# Editing a nanobody against a HEPN domain protein

The target is a HEPN domain-containing protein from Chloroflexota.

Target sequence: MTDWKEAYREELALAEQDRRAGKEGRARVRARRAAGHIVGEYLRRRGLPDPGPNALDRLRFLQGMAGLPAEVYVLIAHLTMKVDVNYRLPDGVDLLADAQRLAEVLLGEG

Starting nanobody, numbered sequentially rather than by an antibody scheme: EVQLVESGGGVVQPGGSLRLSCVASRITYDLWSMAWYRQTPGNQRDWLATIVGDGFTRYADSVKGRFTVSRDNAKNTVYLQMNSLRPEDTALYYCRDLIRGYWGQGTLVTVSS

Predicted complex (target, then binder):
Amino acid sequence: MTDWKEAYREELALAEQDRRAGKEGRARVRARRAAGHIVGEYLRRRGLPDPGPNALDRLRFLQGMAGLPAEVYVLIAHLTMKVDVNYRLPDGVDLLADAQRLAEVLLGEG
Amino acid sequence: EVQLVESGGGVVQPGGSLRLSCVASRITYDLWSMAWYRQTPGNQRDWLATIVGDGFTRYADSVKGRFTVSRDNAKNTVYLQMNSLRPEDTALYYCRDLIRGYWGQGTLVTVSS
């Protein structure tokens, strides 16, 4: 039995490990995957169409919906933001923190 | 075109407080993903604090507990409350829209004994 929460927690744990190792690019990929699991479960709970298991597809699908809290759209904007030519995001953006917050807002998870 | 304008900088003694403001030039501009940075001569801009939405905030370790970022929706303004200021906090302070990439022009804070 595969639990979305197990998958989410595993991706975050691996992201933290990658961050500690200085592999921020990999940490960001894992944070997006964690967010994908959150959105997948959110869509399932609501009986909404799921565009498939790809995290960015799920995030972009959710981005196109009306009626979500304003914070959710901002979190999605961070999670789908393109890196610059040096493969970086702004220092003030932390996708690991954003994924955790998305779980809190969408699913009520800490 | 939207411009971010910082204000509230000045000269303050160690242990003092200042509150910086960041406002967009147009009233319809939102400030949903904003950060504060600072820069000393010869160095990169250092991230200090981020605010997302109404109250999701994060801080650099160097300022945690002393600085507080907040937002006033009615005034479309983001604030940085700086307490227990130290000489090493002397810098040019910038706000930044993290989604759109805009920077303000900066406001100077000098902490001197």
């Amino acid at each position: 039995m595969t639990d979305w929460k197990e998958a989410y927690r595993e991706e975050l744990a691996l992201a933290e490990q990658d961050r500690r190792a200085g592999k921020e690019g990999r940490a960001r990929v894992r944070a997006r995957r964690a967010a994908g699991h959150i959105v997948g479960e959110y869509l399932r709970r609501r009986g909404l169409p799921d565009p498939g298991p790809n995290a960015l597809d799920r995030l972009r699908f959710l981005q196109g919906m009306a009626g979500l809290p304003a914070e959710v759209y901002v979190l999605i904007a961070h999670l789908t933001m393109k890196v610059d030519v040096n493969y970086r995001l702004p220092d003030g953006v932390d996708l690991l923190a954003d994924a955790q917050r998305l779980a809190e807002v969408l699913l009520g998870e800490g | 075109e939207v411009q971010l304008v910082e204000s509230g900088g000045g000269v303050v003694q160690p242990g003092g407080s200042l509150r910086l403001s960041c406002v967009a030039s147009r009233i319809t501009y939102d400030l949903w993903s904003m950060a504060w940075y600072r820069q000393t001569p010869g160095n990169q801009r250092d991230w200090l604090a981020t605010i997302v939405g109404d109250g999701f905030t994060r801080y650099a370790d160097s300022v945690k507990g002393r600085f507080t970022v907040s937002r006033d929706n009615a005034k479309n303004t983001v604030y940085l409350q700086m307490n227990s200021l130290r000489p090493e906090d002397t810098a040019l302070y910038y706000c930044r829209d993290l989604i759109r990439g805009y920077w303000g022009q900066g406001t100077l804070v000098t902490v001197s004994s």

Nothing here is measured; every structure and every effect on binding is a computed prediction.

## 1. W32G, S33R and T50I

In the binder's CDR1 loop, W32 rests against target A70 and V74, and S33 hydrogen-bonds to target H78. In CDR2, T50 hydrogen-bonds to the backbone of target G92. Do W32G, S33R and T50I together tend to improve or spoil binding?

Result: They are predicted to spoil it badly. The variant finds no reliable placement on the target. Losing a ring and two hydroxyls while adding bulk could hurt in several ways, so no single edit takes the blame. The starting nanobody remains the working design.

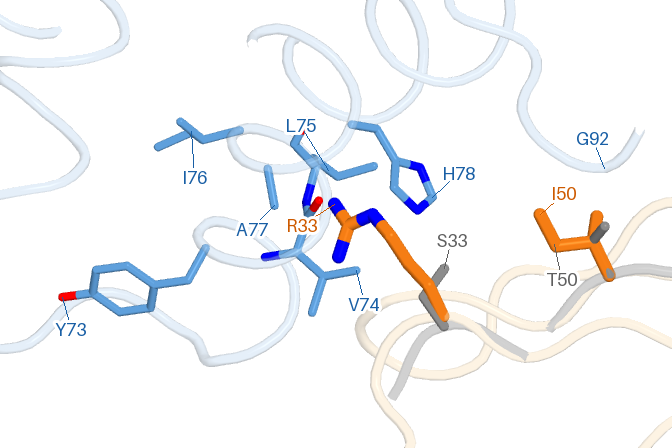
S33R and T50I overlaid on the earlier pose near target V74, H78 and G92, with old side chains gray, new ones orange and target residues blue. Only one of the repeated predictions is pictured each time, with dashes for its possible hydrogen bonds; the discussion ignores those that don't recur across predictions.

## 2. V52I

V52, in the binder's CDR2, leans on V74 in a target helix. True or false: V52I, which adds one carbon, strengthens binding?

Result: True, predicted binding improves. I52 keeps target V74 and also reaches target L75 and H78. The longer nonpolar side chain probably fills space along the helix that valine leaves open. V52I joins the working design.

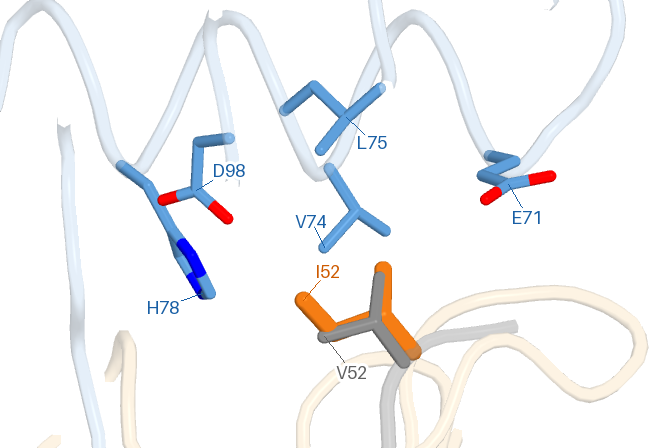
V52I beside target V74, L75 and H78.

## 3. I52R, F56L and L98G

Binder I52 touches target V74, L75 and H78, while F56, also in CDR2, lies against target R101. L98, in CDR3, covers target loop residues G92 and V93. With I52R, F56L and L98G, is binding increased, decreased or unchanged?

Result: Greatly decreased, by prediction. No convincing complex forms. A charge among nonpolar neighbors, a missing ring and a deleted side chain are all plausible causes, and this trial cannot separate them. None is kept.

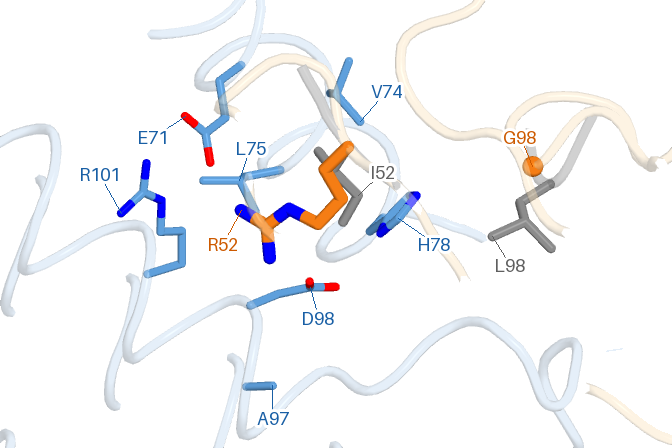
I52R and L98G overlaid on the earlier pose, with target V74, L75, H78 and R101.

## 4. I99V

Consider I99V, which shortens a binder CDR3 side chain that sits against target A77 and H78. Does it raise, lower or preserve binding?

Result: It lowers predicted binding. V99 still meets target A77 but loses H78, suggesting that valine is too short to span both. The working design keeps I99.

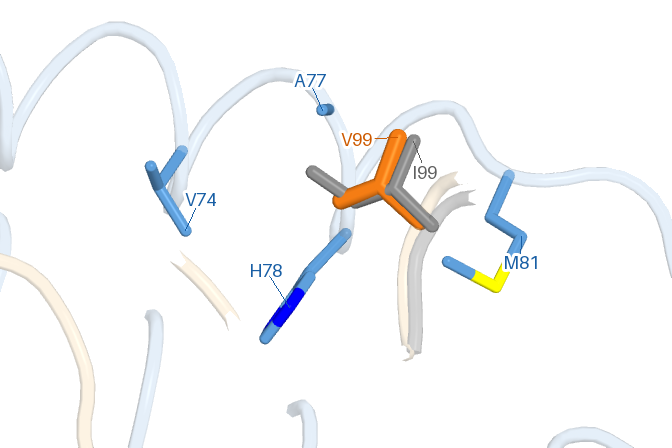
I99V beside target A77, H78 and M81.

## 5. I99L

I99L keeps the size of the binder side chain facing target A77 and H78 but moves its branch point. Would one expect it to bind less well than the working design?

Result: No, comparable binding is expected. L99 touches both target residues, so reach seems to matter more here than branching. With no clear gain, the edit is not adopted.

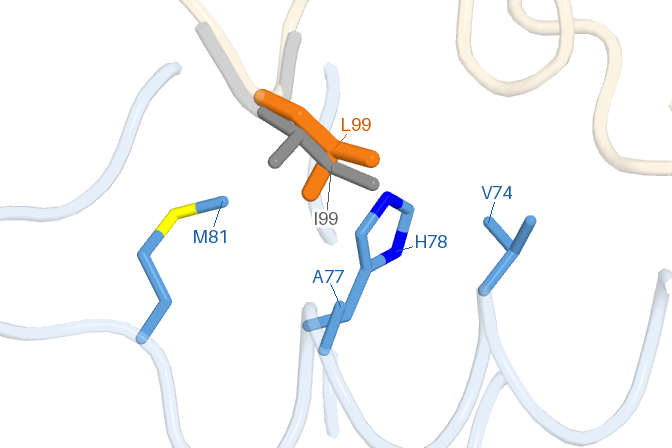
I99L beside target A77, H78 and M81.

## 6. L98Q

Binder L98 nestles against target G92 and V93. L98Q replaces its nonpolar tip with an amide. How would you describe the impact on binding?

Result: Strongly negative, the prediction says. The nanobody no longer settles into a trustworthy position. An amide pressed against this loop would probably give up water without finding good hydrogen-bond partners. L98 stays.

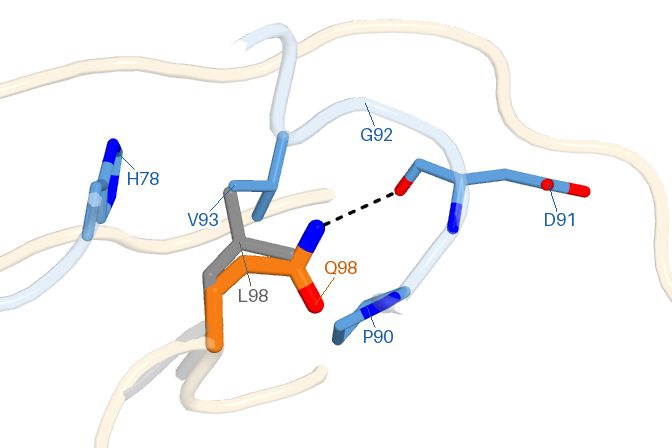
L98Q beside target H78 and the loop from P90 to V93.

## 7. L98K

L98K puts a flexible, positively charged lysine where the binder's leucine meets target G92 and V93. Does it tend to improve or spoil binding?

Result: It spoils modelled binding severely, leaving the bound arrangement uncertain. Although target D91 offers a negative charge nearby, lysine fares like glutamine, which suggests that this spot needs nonpolar packing. The edit is dropped.

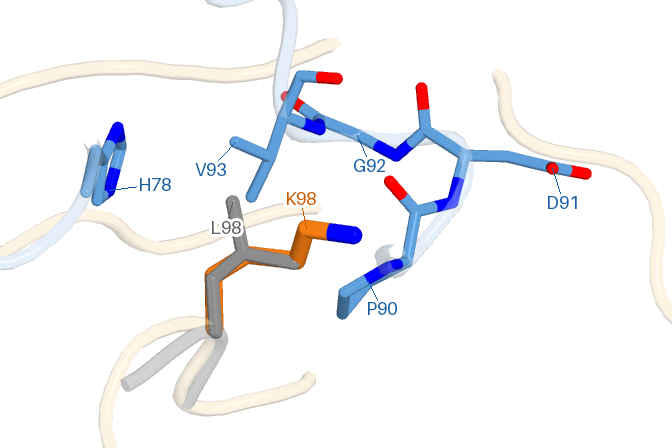
L98K overlaid on the earlier pose near target D91, G92 and V93.

## 8. F56R

The ring of binder F56 lies against R101 on a target helix. True or false: F56R strengthens binding?

Result: False; predicted binding gets much weaker, and no dependable complex emerges. An aromatic face is a good partner for arginine, whereas a second arginine may repel it. The working design retains F56.

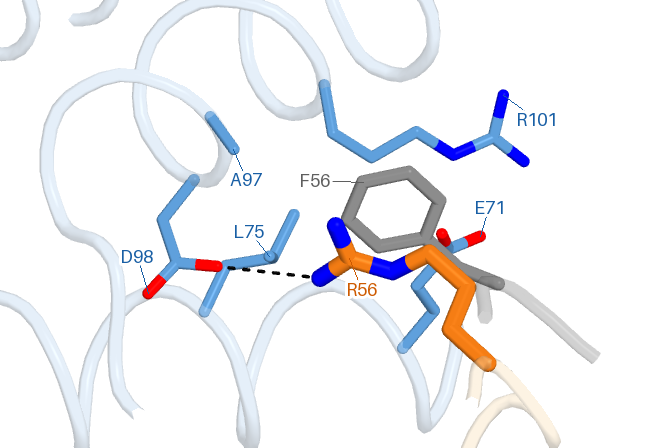
F56R beside target L75, D98 and R101.

## 9. G53K, L98I and I99L

Binder G53, in CDR2, only grazes target E71. L98 contacts target G92 and V93, and I99 contacts target A77 and H78. Do G53K, L98I and I99L leave binding increased, decreased or unchanged?

Result: Sharply decreased in the prediction, with no clear binding geometry. I99L is neutral alone, so suspicion falls on the other edits or the combination. Lysine may crowd the glycine's position, or isoleucine may fit the target loop poorly. The set is discarded.

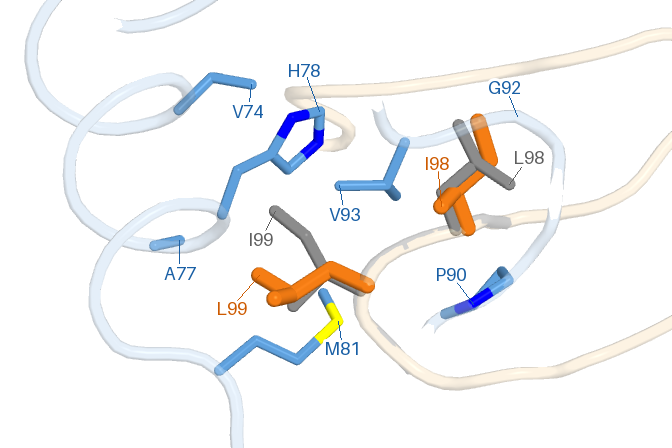
I99L and L98I overlaid on the earlier pose near target A77, H78, G92 and V93.

## 10. R58L

Consider R58L in CDR2. Binder R58 hydrogen-bonds to the backbone of target G92 and lies against target D94, forming a salt bridge with it. Does the edit raise, lower or preserve binding?

Result: It lowers computed binding steeply. The variant cannot be placed with confidence, probably because leucine supplies neither arginine's charge nor its side-chain hydrogen bonds. R58 stays.

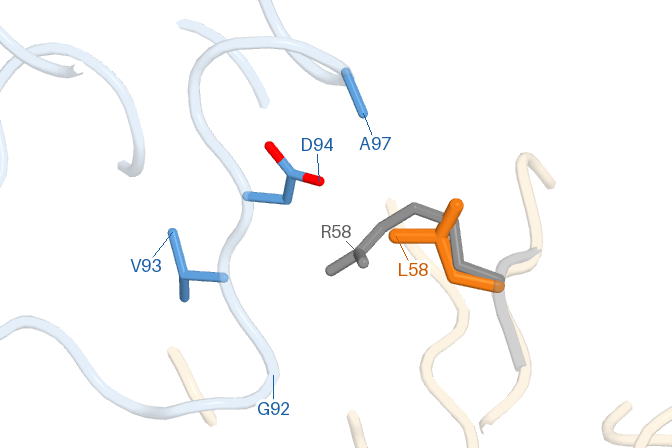
R58L overlaid on the earlier pose near target G92, V93 and D94.

## 11. I52P

Binder I52 spans target V74, L75 and H78. Would one anticipate weaker binding from I52P than from the working design?

Result: Yes, far weaker binding is predicted, and the interface is left undefined. Proline has less reach and restricts the backbone, so it may both lose the helix contacts and distort CDR2. It is not kept.

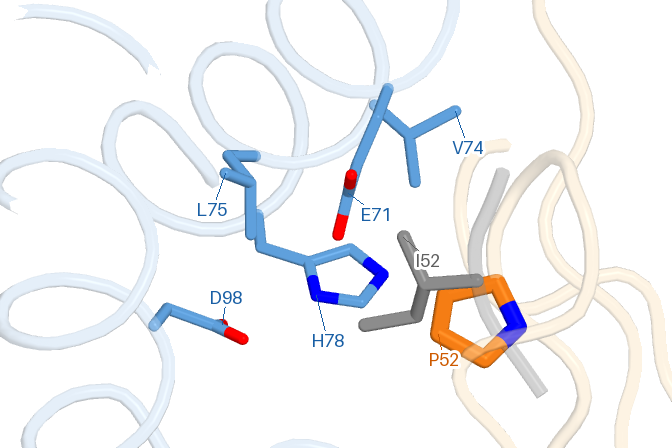
I52P beside target V74, L75 and H78.

## 12. S33N, T50D and R58V

Binder S33 hydrogen-bonds to target H78. T50 and R58 both bond to the backbone of target G92, and R58 also pairs with target D94. How would you describe the impact of S33N, T50D and R58V?

Result: Very negative, according to the model, which finds no persuasive fit. Losing R58 may be enough, judging by trial 10, and T50D brings negative charge toward an acidic target loop. Their separate effects are unknown, and all three edits are dropped.

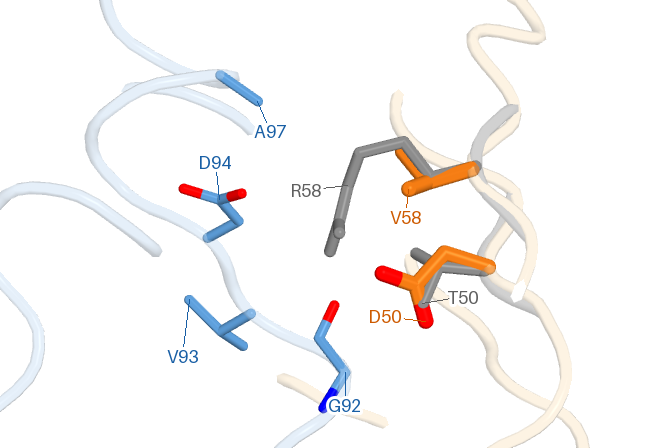
R58V and T50D overlaid on the earlier pose near target G92, V93 and D94.

## 13. I52Y

I52Y puts a large aromatic ring where the binder's isoleucine meets target V74, L75 and H78. Does it tend to improve or spoil binding?

Result: It is expected to spoil it badly. No credible docking remains. Taken with valine and proline, tyrosine suggests a space of limited size and particular shape that isoleucine fills well. I52 stays.

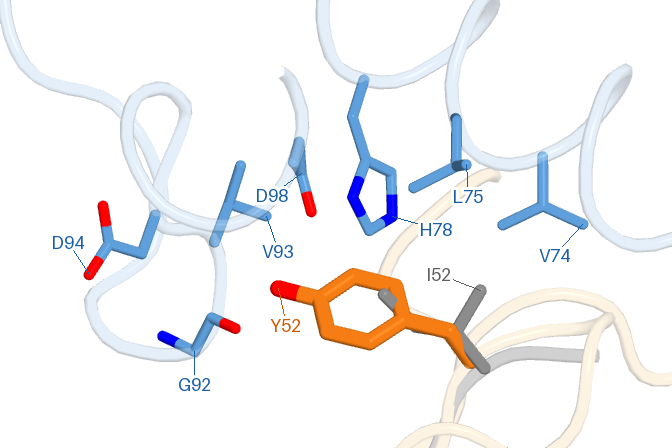
I52Y overlaid on the earlier pose near target V74, L75 and H78.

## 14. G55T, F56Y and I99L

Binder G55, in CDR2, has no lasting contact with the target. F56 rests on target R101, and I99 on target A77 and H78. True or false: G55T, F56Y and I99L together strengthen binding?

Result: True, predicted binding improves greatly. T55 hydrogen-bonds to target R101. Y56 keeps that arginine against its ring, adds target L75, and hydrogen-bonds to the backbones of target A97 and D98 and to the D98 side chain. L99 touches what isoleucine did.

The new CDR2 hydroxyls are the likeliest explanation, since I99L alone is neutral, but neither is tested separately. All three edits enter the working design.

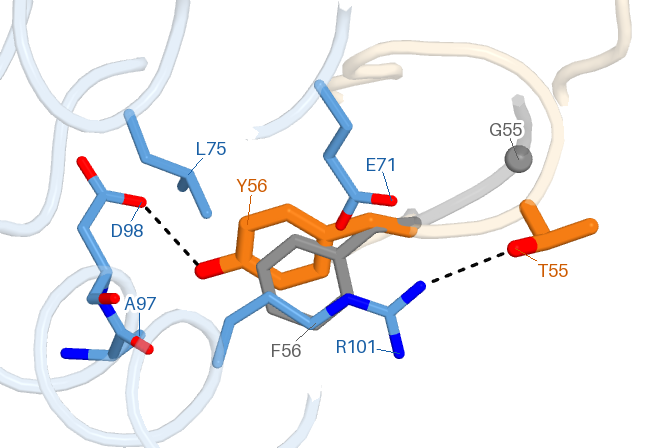
F56Y and G55T beside target L75, A97, D98 and R101.

## 15. L98Q in the updated design

Binder L98 still sits against target G92 and V93. With T55, Y56 and L99 in place, is binding increased, decreased or unchanged by L98Q?

Result: Heavily decreased, by prediction. Q98 touches target V93 but loses G92. Farther away, T55 loses its hydrogen bond to target R101, and Y56 its bonds to target D98. Leucine may therefore help hold the whole nanobody at an angle that lets CDR2 engage. L98 is retained.

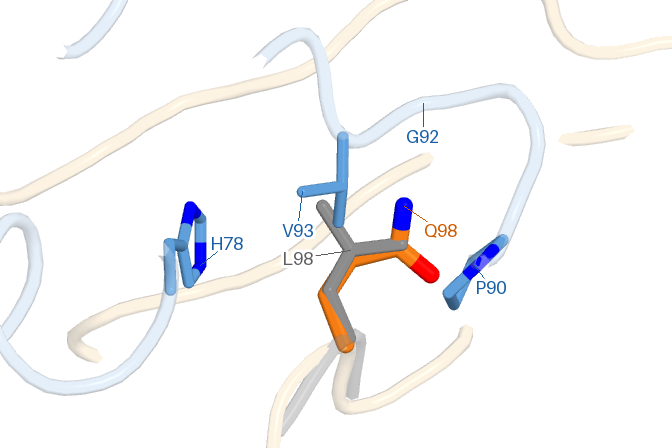
L98Q beside target H78, P90, G92 and V93.

## 16. S33D

Consider S33D, which puts a negative charge on the binder residue that hydrogen-bonds to target H78. Does it raise, lower or preserve binding?

Result: It preserves predicted binding. D33 keeps the hydrogen bond and presses against target V74 and H78, while binder I52 gains contact with target E71. However, Y56 loses its bonds to target D98, so gains and losses may cancel. The working design keeps S33.

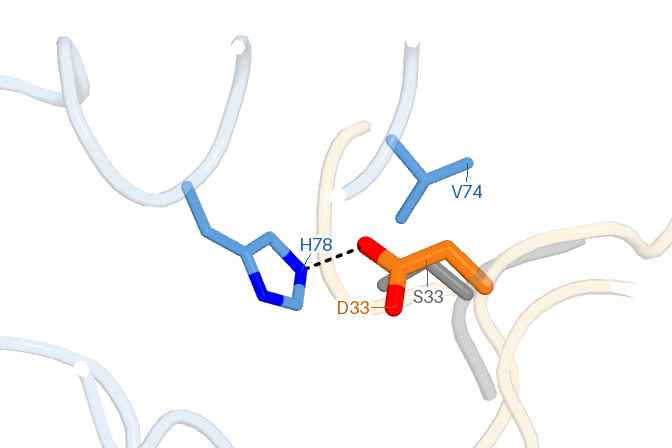
S33D beside target V74 and H78.

## The final design

The best design is the one from trial 14. It carries V52I, G55T, F56Y and I99L, has a confidently modelled interface, and is predicted to bind far better than the start.

Final sequence: EVQLVESGGGVVQPGGSLRLSCVASRITYDLWSMAWYRQTPGNQRDWLATIIGDTYTRYADSVKGRFTVSRDNAKNTVYLQMNSLRPEDTALYYCRDLLRGYWGQGTLVTVSS

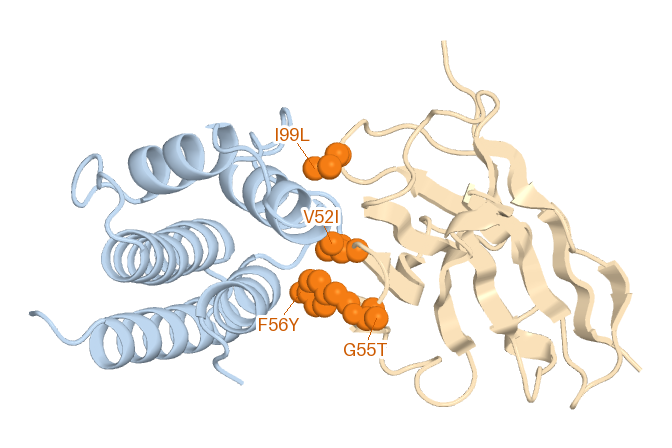
The whole final complex, with the target pale blue, the binder pale orange and side chains that differ from the start as orange spheres.

## What this target wants

Along the target helix from A70 to H78, the predictions favor medium-sized nonpolar side chains: isoleucine at binder position 52, and leucine or isoleucine at 99. Valine appears too short at both, and proline or tyrosine at 52 fares much worse. Binder W32 rests on target A70, while either serine or aspartate at 33 can bond to target H78.

At the target loop from P90 to D94, they favor keeping binder L98 for nonpolar packing and R58 for its backbone hydrogen bond and salt bridge. Avoid glutamine or lysine at 98 and a nonpolar replacement at 58. Binder Y37 and T50 also bond to the backbone of target G92, and W47 and R96 lie against the loop, though none is tested alone.

Around target A97, D98 and R101, the predictions favor threonine at binder 55 together with tyrosine at 56, which keeps the aromatic ring and adds hydrogen bonds. Avoid arginine at 56, where it would face the target's own positive charge.